# Mutating a minibinder against a SnoaL-like domain protein

The target is a SnoaL-like domain protein from Bacillota.

Target sequence: MTHTDIAKALVGTFVSGDVAVAEASALPSYKQHNLNFGDCRDAFVAAVKGLQEAPVKTTLKTVRSFEDGEYVVLHSIVNFAGSGDQVALDVFRFEDDKIAEHWDNVANVVAPNPSGHT

Starting minibinder: SLSPEDREILKYFLRMILAGAKSPGTAGFYLSALVNFMKKNGNPIPEDEVKKMQEAVRNGSSREELAKVLKEIAKKLDSPEMREAFEEVLREQ

Predicted starting complex, target first:
Amino acid sequence: MTHTDIAKALVGTFVSGDVAVAEASALPSYKQHNLNFGDCRDAFVAAVKGLQEAPVKTTLKTVRSFEDGEYVVLHSIVNFAGSGDQVALDVFRFEDDKIAEHWDNVANVVAPNPSGHT
Amino acid sequence: SLSPEDREILKYFLRMILAGAKSPGTAGFYLSALVNFMKKNGNPIPEDEVKKMQEAVRNGSSREELAKVLKEIAKKLDSPEMREAFEEVLREQ
């Protein structure tokens, strides 16, 4: 699997709830820079599990991806459990084919958008 | 008004925030989802209240402390239906 494939598999666990994939894809000590997530893999796994209990399913579509050296960037449209569509840019840094570090920027998709684009 | 589905989504996020007390990563994730949901539904949480809740979550606040902040948020909501959903979840605690 490429680093891009691993990153896509990790974010896909928000939809599938596949904890085993989440645990295989990231280091236990993985560093999280999203201020709304805790550090480490356990916090990610907790979110994955909690989303499976939601009354509405999470949706995620990766629009495009970029890979350079140890880094992968994903451009995705995600809707966490009916909270609303968001455009997400996720940056992942890899160590030994596992995700070691994550950053993101997320913007709500609102209509009407002044630009007319989402 | 708040659809039956949206009411259940709102209550779910509130319950998950409270269940995630003392776990900043868990409560923080669901707080972010709640903030986005409220914006989507035309009832954004005032920014000062979002900051208060974010700080309480980061500090590992107890379920009771998080519930107090959610009570203050509920008082500032324009939607009676959303306020009632907040109050319903808070009574469960």

Every structure and outcome here is a computational prediction, not a laboratory measurement.

## Candidate 1: E8Y+Q54Y

Our model suggested that E8Y+Q54Y greatly hindered recognition of the target. Tyr8, in the binder's first helix, lay against the target's Pro55 as glutamate had, while Tyr54, in the third helix, turned a glancing contact with the target's Asn36 into real packing. Elsewhere, binder Ile9 left target Gly82, and binder Asn36 lost its hydrogen bond to the target's Gly84 backbone. The added bulk may have unseated the binder, though neither tyrosine could be singled out.

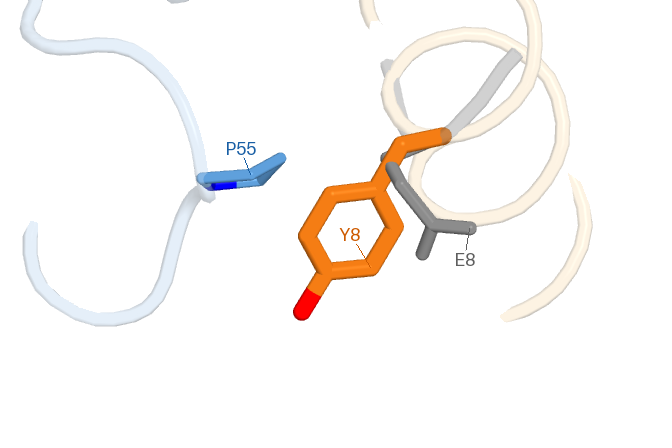
E8Y beside the target's Pro55, with the old side chain gray, the new one orange and target residues blue. In every panel, a dashed line is a polar contact in that particular model; the discussion ignores those that don't recur across predictions.

## Candidate 2: Y12D+F37W

The predicted affinity of Y12D+F37W came out far behind the parent sequence, still the starting design. Binder Tyr12 had covered the target's Ala54 and Pro55 and hydrogen-bonded to its Gly50 backbone; binder Phe37, in the second helix, had rested on target Ser83. The variant could not be placed reliably. A charged aspartate is a poor substitute for a ring on a nonpolar surface, but the tryptophan may also have contributed.

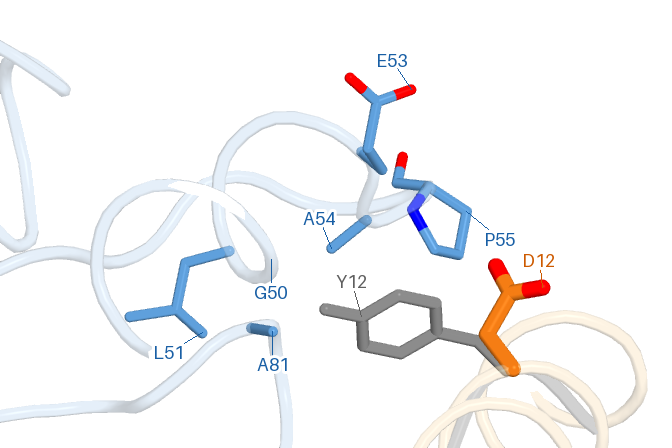
Y12D, superimposed on the parent's pose, near target Gly50, Ala54 and Pro55.

## Candidate 3: Y30N+A33W

Against the target, Y30N+A33W was predicted to perform far worse than the parent sequence. In the binder's second helix, Tyr30 had lain over target Gly50 and hydrogen-bonded to the neighboring Leu51 backbone, whereas Asn30 made no lasting contact. Ala33 had only grazed target Ser83; Trp33 packed against it and Phe80, hydrogen-bonding to the latter's backbone. Those gains apparently could not replace the lost ring, or brought crowding of their own.

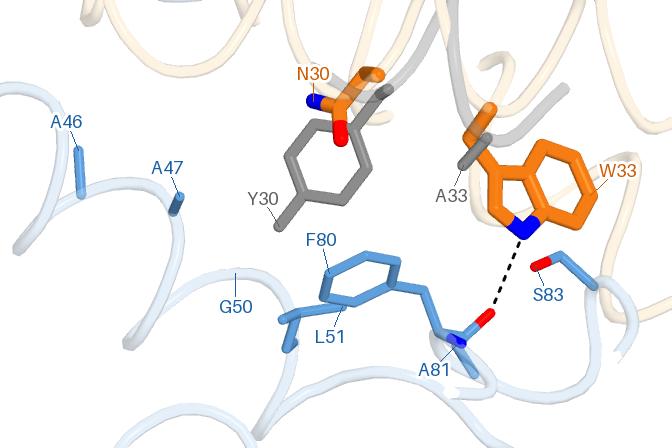
Y30N+A33W with target Gly50, Leu51, Phe80 and Ser83.

## Candidate 4: F29Y+N36Y

The model indicated that F29Y+N36Y severely impaired recognition. Binder Phe29 had nestled among the target's Phe37, Ala47, Leu51 and Phe80, with a main-chain hydrogen bond to target Asn36. Tyr29 reached target Phe44 but lost Leu51, Phe80 and that bond.

The binder's Asn36 had hydrogen-bonded to target Asn108 and the Ser83 and Gly84 backbone. Tyr36 instead spread across target residues 83–86 and Asn108, bonding to the Asp85 and Val109 backbone. Binder Phe37 and Lys40 lost their bonds to the target's Ser83 and Gly82 backbone, suggesting that the second helix had shifted.

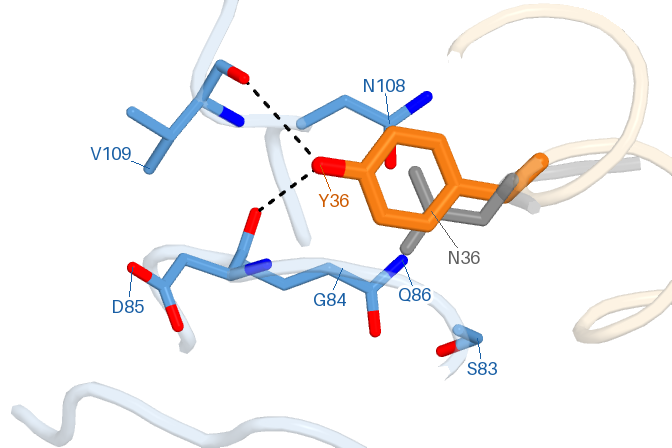
N36Y against target Ser83 through Gln86, Asn108 and Val109.

## Candidate 5: I9L+F29R

In predicted affinity, I9L+F29R fell far behind the parent sequence. Binder Ile9 had packed against target Val56 and Gly82, but no dependable binding arrangement emerged for the variant. Putting arginine's charge into the hydrophobic pocket that held binder Phe29 seemed the likelier cause, although the pairing left that unproven.

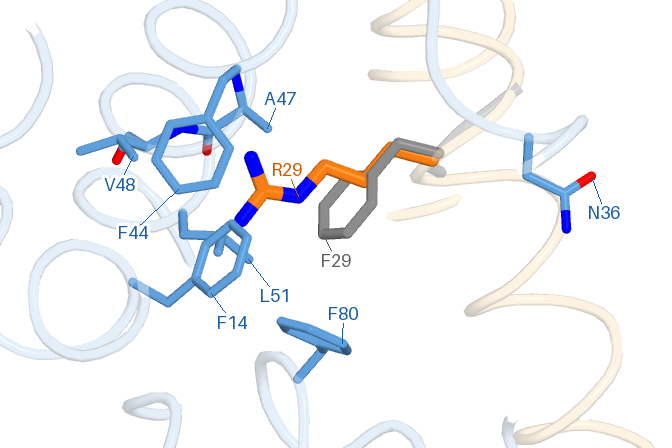
F29R, superimposed on the parent's pose, among target Phe44, Ala47, Leu51 and Phe80.

## Candidate 6: Q54R

Q54R was predicted to perform on par with the parent sequence. Binder Gln54 had only brushed the target's Asn36; the longer arginine packed against it and formed a hydrogen bond. Binder Tyr30 also gained a bond to the target's Ala47 backbone. Such bonds compete with water, which may explain why they added so little. The parent was retained.

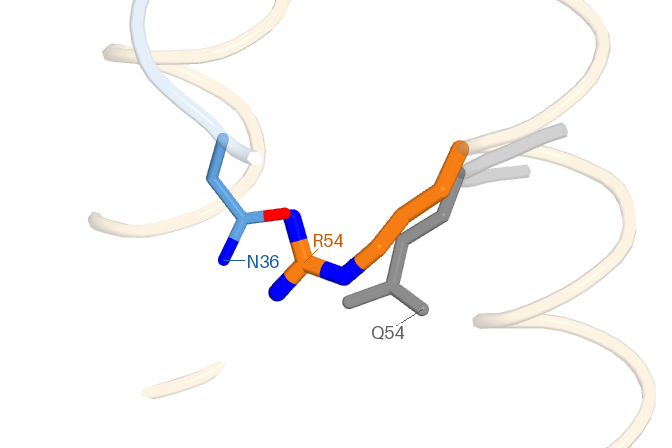
Q54R beside the target's Asn36.

## Candidate 7: E8L+F13L

Our model suggested that E8L+F13L left recognition essentially unchanged. Binder Leu8 kept the contact with target Pro55. Binder Phe13 had packed on target Ala81 and Ser83, whereas the smaller Leu13 only skimmed Ser83. Binder Tyr12 picked up Ala81 and binder Asn36 packed against target Asn108, perhaps compensating. Neither mutation was carried forward.

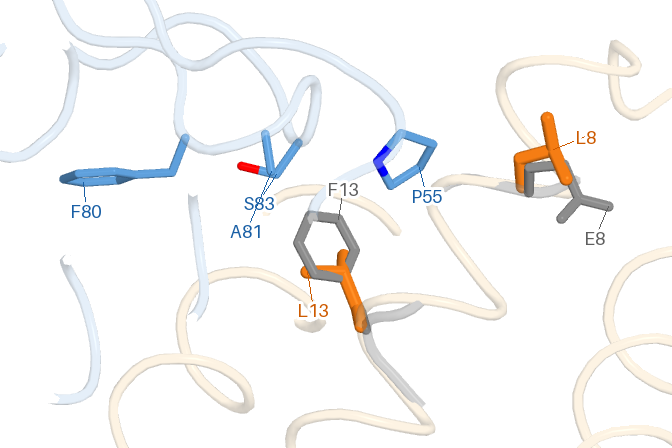
E8L+F13L with target Pro55, Ala81 and Ser83.

## Candidate 8: E8A

The computed affinity of E8A came out about even with the parent sequence, which stayed in place. Even alanine at binder position 8 reached the target's Pro55, so glutamate's charge and length appeared dispensable.

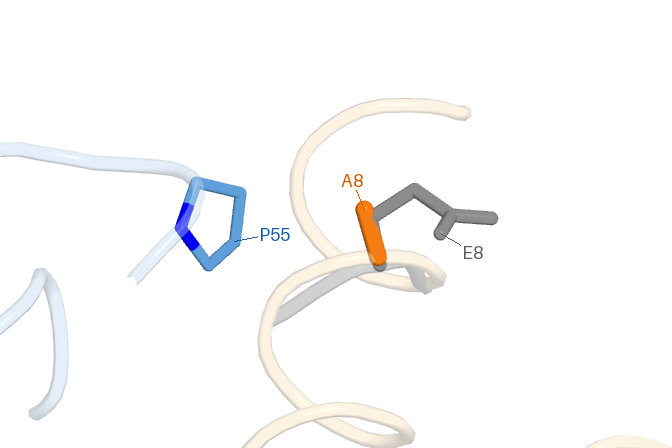
E8A beside the target's Pro55.

## Candidate 9: G28S+Y30S

G28S+Y30S was predicted to perform much worse than the parent sequence. Binder Gly28 had hardly met the target's Asn36; serine packed against it and hydrogen-bonded to its backbone. Binder Ser30, however, lost the tyrosine's hold on target Gly50 and Leu51. New packing by binder Tyr12 on Gly50 and binder Asn36 on target Asn108 did not rescue the design. As in candidate 3, a small polar residue at position 30 accompanied a large loss.

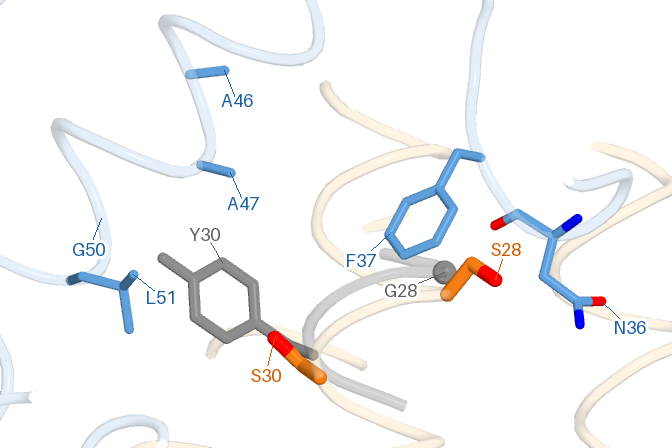
G28S+Y30S with target Asn36, Gly50 and Leu51.

## Candidate 10: F29Y+A33T

According to the model, F29Y+A33T sharply hindered recognition. Binder Tyr29 kept all of phenylalanine's contacts, and Thr33 merely grazed target Phe80 and Ser83, so the contacts did not explain the drop. Burying a hydroxyl in a greasy pocket may have been costly, and β-branched threonine is less comfortable in a helix than alanine.

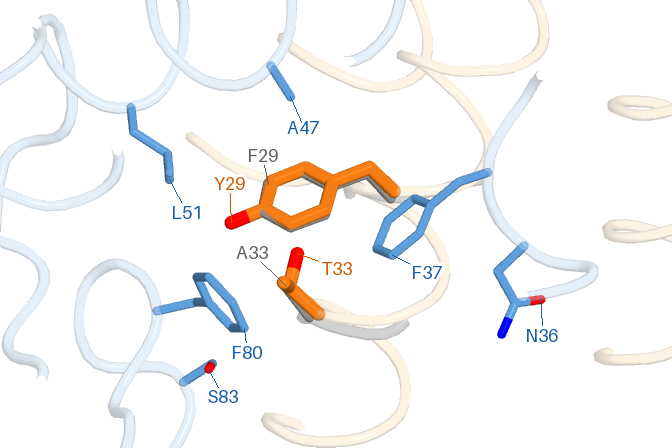
F29Y+A33T with target Phe37, Ala47, Leu51, Phe80 and Ser83.

## Candidate 11: Y30F

The predicted affinity of Y30F came out ahead of the parent sequence. Removing the hydroxyl sacrificed the hydrogen bond to the target's Leu51 backbone, but the ring stayed over Gly50 and now packed against Leu51 itself. Glycine leaves a flat patch on a helix that suits an aromatic face. Together with the asparagine and serine variants, this suggested that the ring mattered more than the polar group. Y30F became the parent sequence.

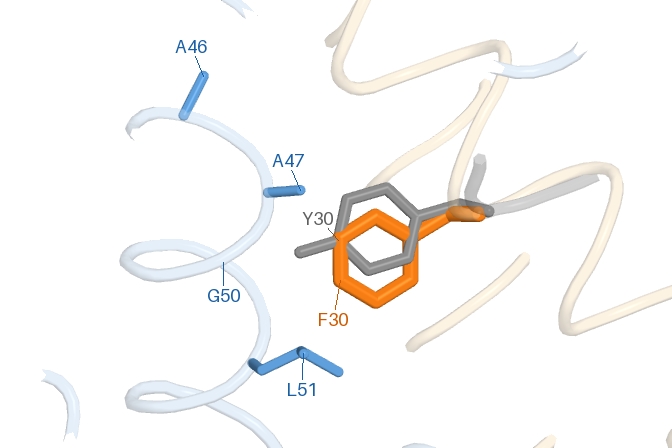
Y30F against the target's Ala46, Ala47, Gly50 and Leu51.

## Candidate 12: F37S

F37S was predicted to perform about as well as the new parent sequence, and was not adopted. Binder Ser37 preserved both the packing and the main-chain hydrogen bond with target Ser83. Binder Asn36 gained packing on Ser83, while binder Phe30 lost target Leu51. A backbone bond needs no particular side chain, which probably made this ring expendable.

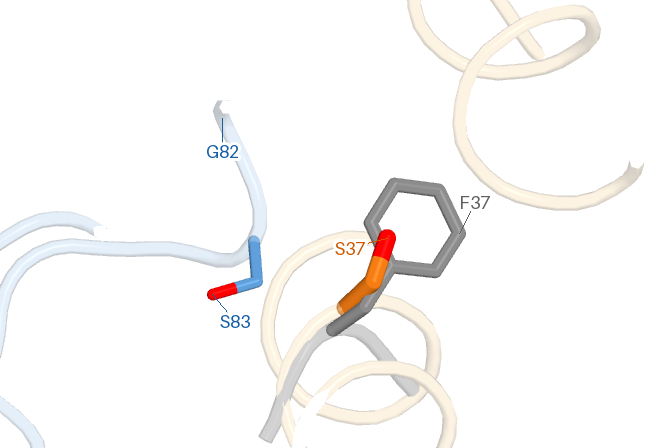
F37S beside the target's Gly82 and Ser83.

## Candidate 13: I9L

Our model suggested that I9L hindered recognition. Binder Leu9 kept isoleucine's contacts with target Val56 and Gly82 and added Pro55 and Ala81, while binder Asn36 gained packing on target Ser83. These contacts gave no reason for the decline; isoleucine's branching may simply have fitted better between the two target loops.

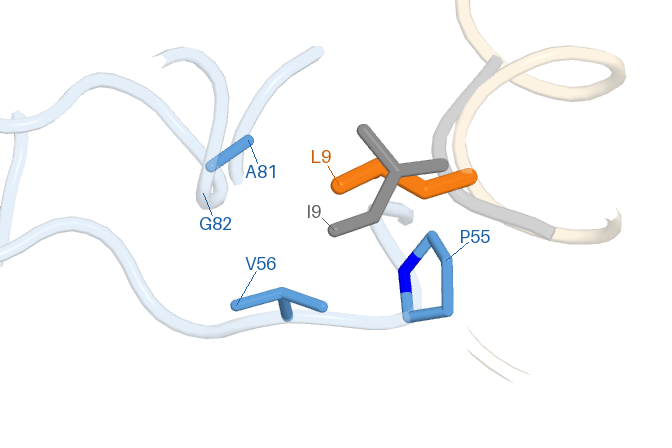
I9L among target Pro55, Val56, Ala81 and Gly82.

## Candidate 14: G25F+K39N

The computed affinity of G25F+K39N came out behind the parent sequence. Gly25, in the loop before the binder's second helix, had lightly touched target residues 36–38 and Ala43; Phe25 packed on target Ala43 and Phe44. Binder position 39 only grazed target Asn108, before and after.

Binder Met16 gained target Gly50, but binder Phe29 traded target Phe37 for Phe14, and both it and binder Ser32 lost their hold on target Asn36. The new ring plausibly pushed that target loop away, though it was not tested alone.

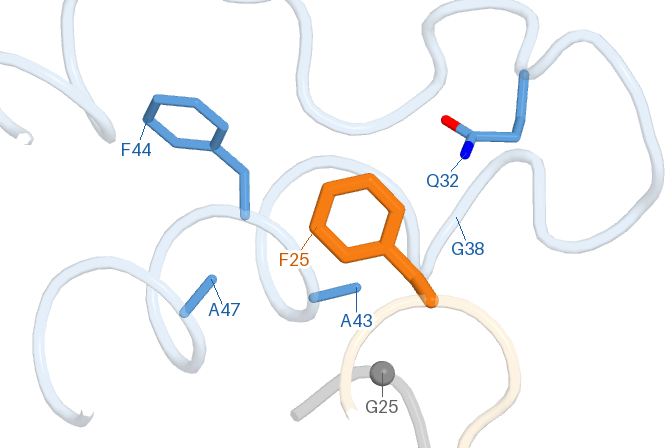
G25F near target Gly38, Ala43 and Phe44.

## Candidate 15: S23L

S23L was predicted to perform on par with the parent sequence and was set aside. Ser23, in the same binder loop, had just reached target Ala46, while leucine found no stable partner. Binder Met16 and Thr26 gained packing on target Gly50 and Ala46, respectively, and binder Gly25 formed a main-chain bond with target Gly38, all without a net benefit.

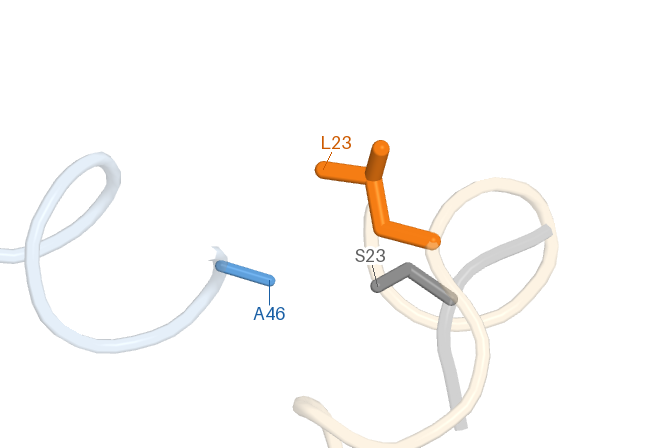
S23L near the target's Ala46.

## Candidate 16: Y12F+M38L

The model suggested that Y12F+M38L enhanced recognition. Binder Phe12 replaced the hydrogen bond to the target's Gly50 backbone with packing on Gly50, and kept target Glu53, Ala54 and Pro55. Binder position 38, in the second helix, made no persistent target contact as methionine or leucine.

The Met16, Gly25 and Thr26 contacts of candidate 15 reappeared, while binder Asn36 let go of target Ser83, Gly84 and Gln86. The hydroxyl removal echoed Y30F, but Leu38 might have helped through the binder's own packing. Both mutations entered the parent sequence.

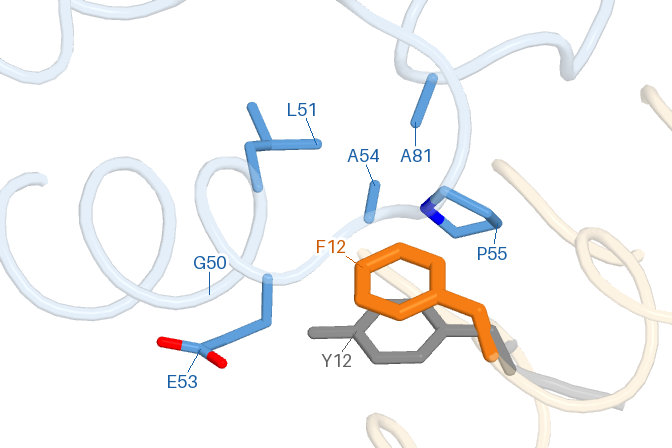
Y12F against target Gly50, Glu53, Ala54 and Pro55.

## Candidate 17: A33L

The predicted affinity of A33L came out about even with the parent sequence, so it was not kept. Binder Leu33 packed on target Phe80 and Ser83, where alanine had only brushed Ser83, and binder Asn36 also settled against Ser83. There seemed to be room for leucine, but little reward for filling it.

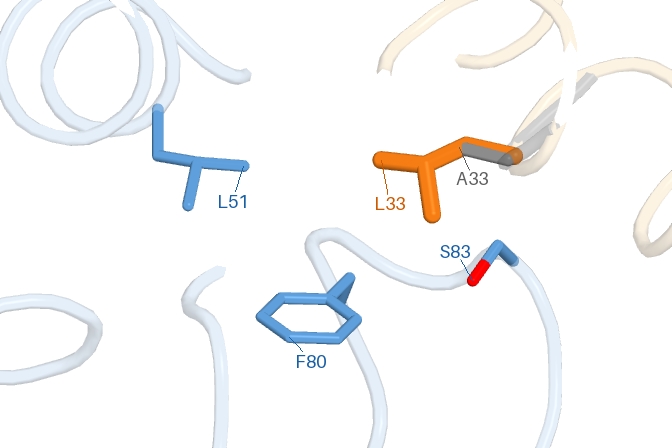
A33L with target Leu51, Phe80 and Ser83.

## What the predictions favor

The best design carried Y12F+Y30F+M38L. It was predicted to bind far better than the starting minibinder, with a confidently modelled interface.

Final sequence: SLSPEDREILKFFLRMILAGAKSPGTAGFFLSALVNFLKKNGNPIPEDEVKKMQEAVRNGSSREELAKVLKEIAKKLDSPEMREAFEEVLREQ

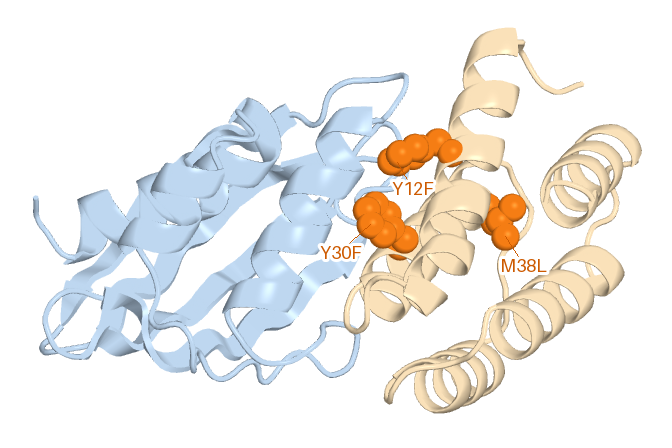
The final complex, with the target pale blue, the binder pale orange and the mutated side chains as orange spheres.

The predictions favored nonpolar rings around the target's Ala47–Leu51 helical face and the loop that follows it. Binder Phe30 covered Ala47, Gly50 and Leu51, binder Phe12 spanned Gly50 to Pro55, and binder Phe29 filled the pocket formed by target Phe37, Ala47, Leu51 and Phe80. Designs with tyrosine or arginine at 29, aspartate at 12, or small polar residues at 30 all fared much worse, although each carried a second mutation. At binder position 9, isoleucine was preferred to leucine.

Around this core, the final model used hydrogen bonds from binder Gly25, Phe29, Phe37, Lys40 and Arg58 to the backbone of target loops, and from binder Asn36 to target Asn108. Bulky aromatics introduced at binder positions 25 and 36 accompanied the loss of backbone bonds nearby and seem best avoided. Binder positions 8, 13, 23, 33, 37 and 54 each tolerated some change, but none gained from it, and each design that put a new tyrosine or tryptophan at one of them fell far behind. Overall, the predictions favored close hydrophobic packing at positions 12, 29 and 30 over extra contacts at the rim.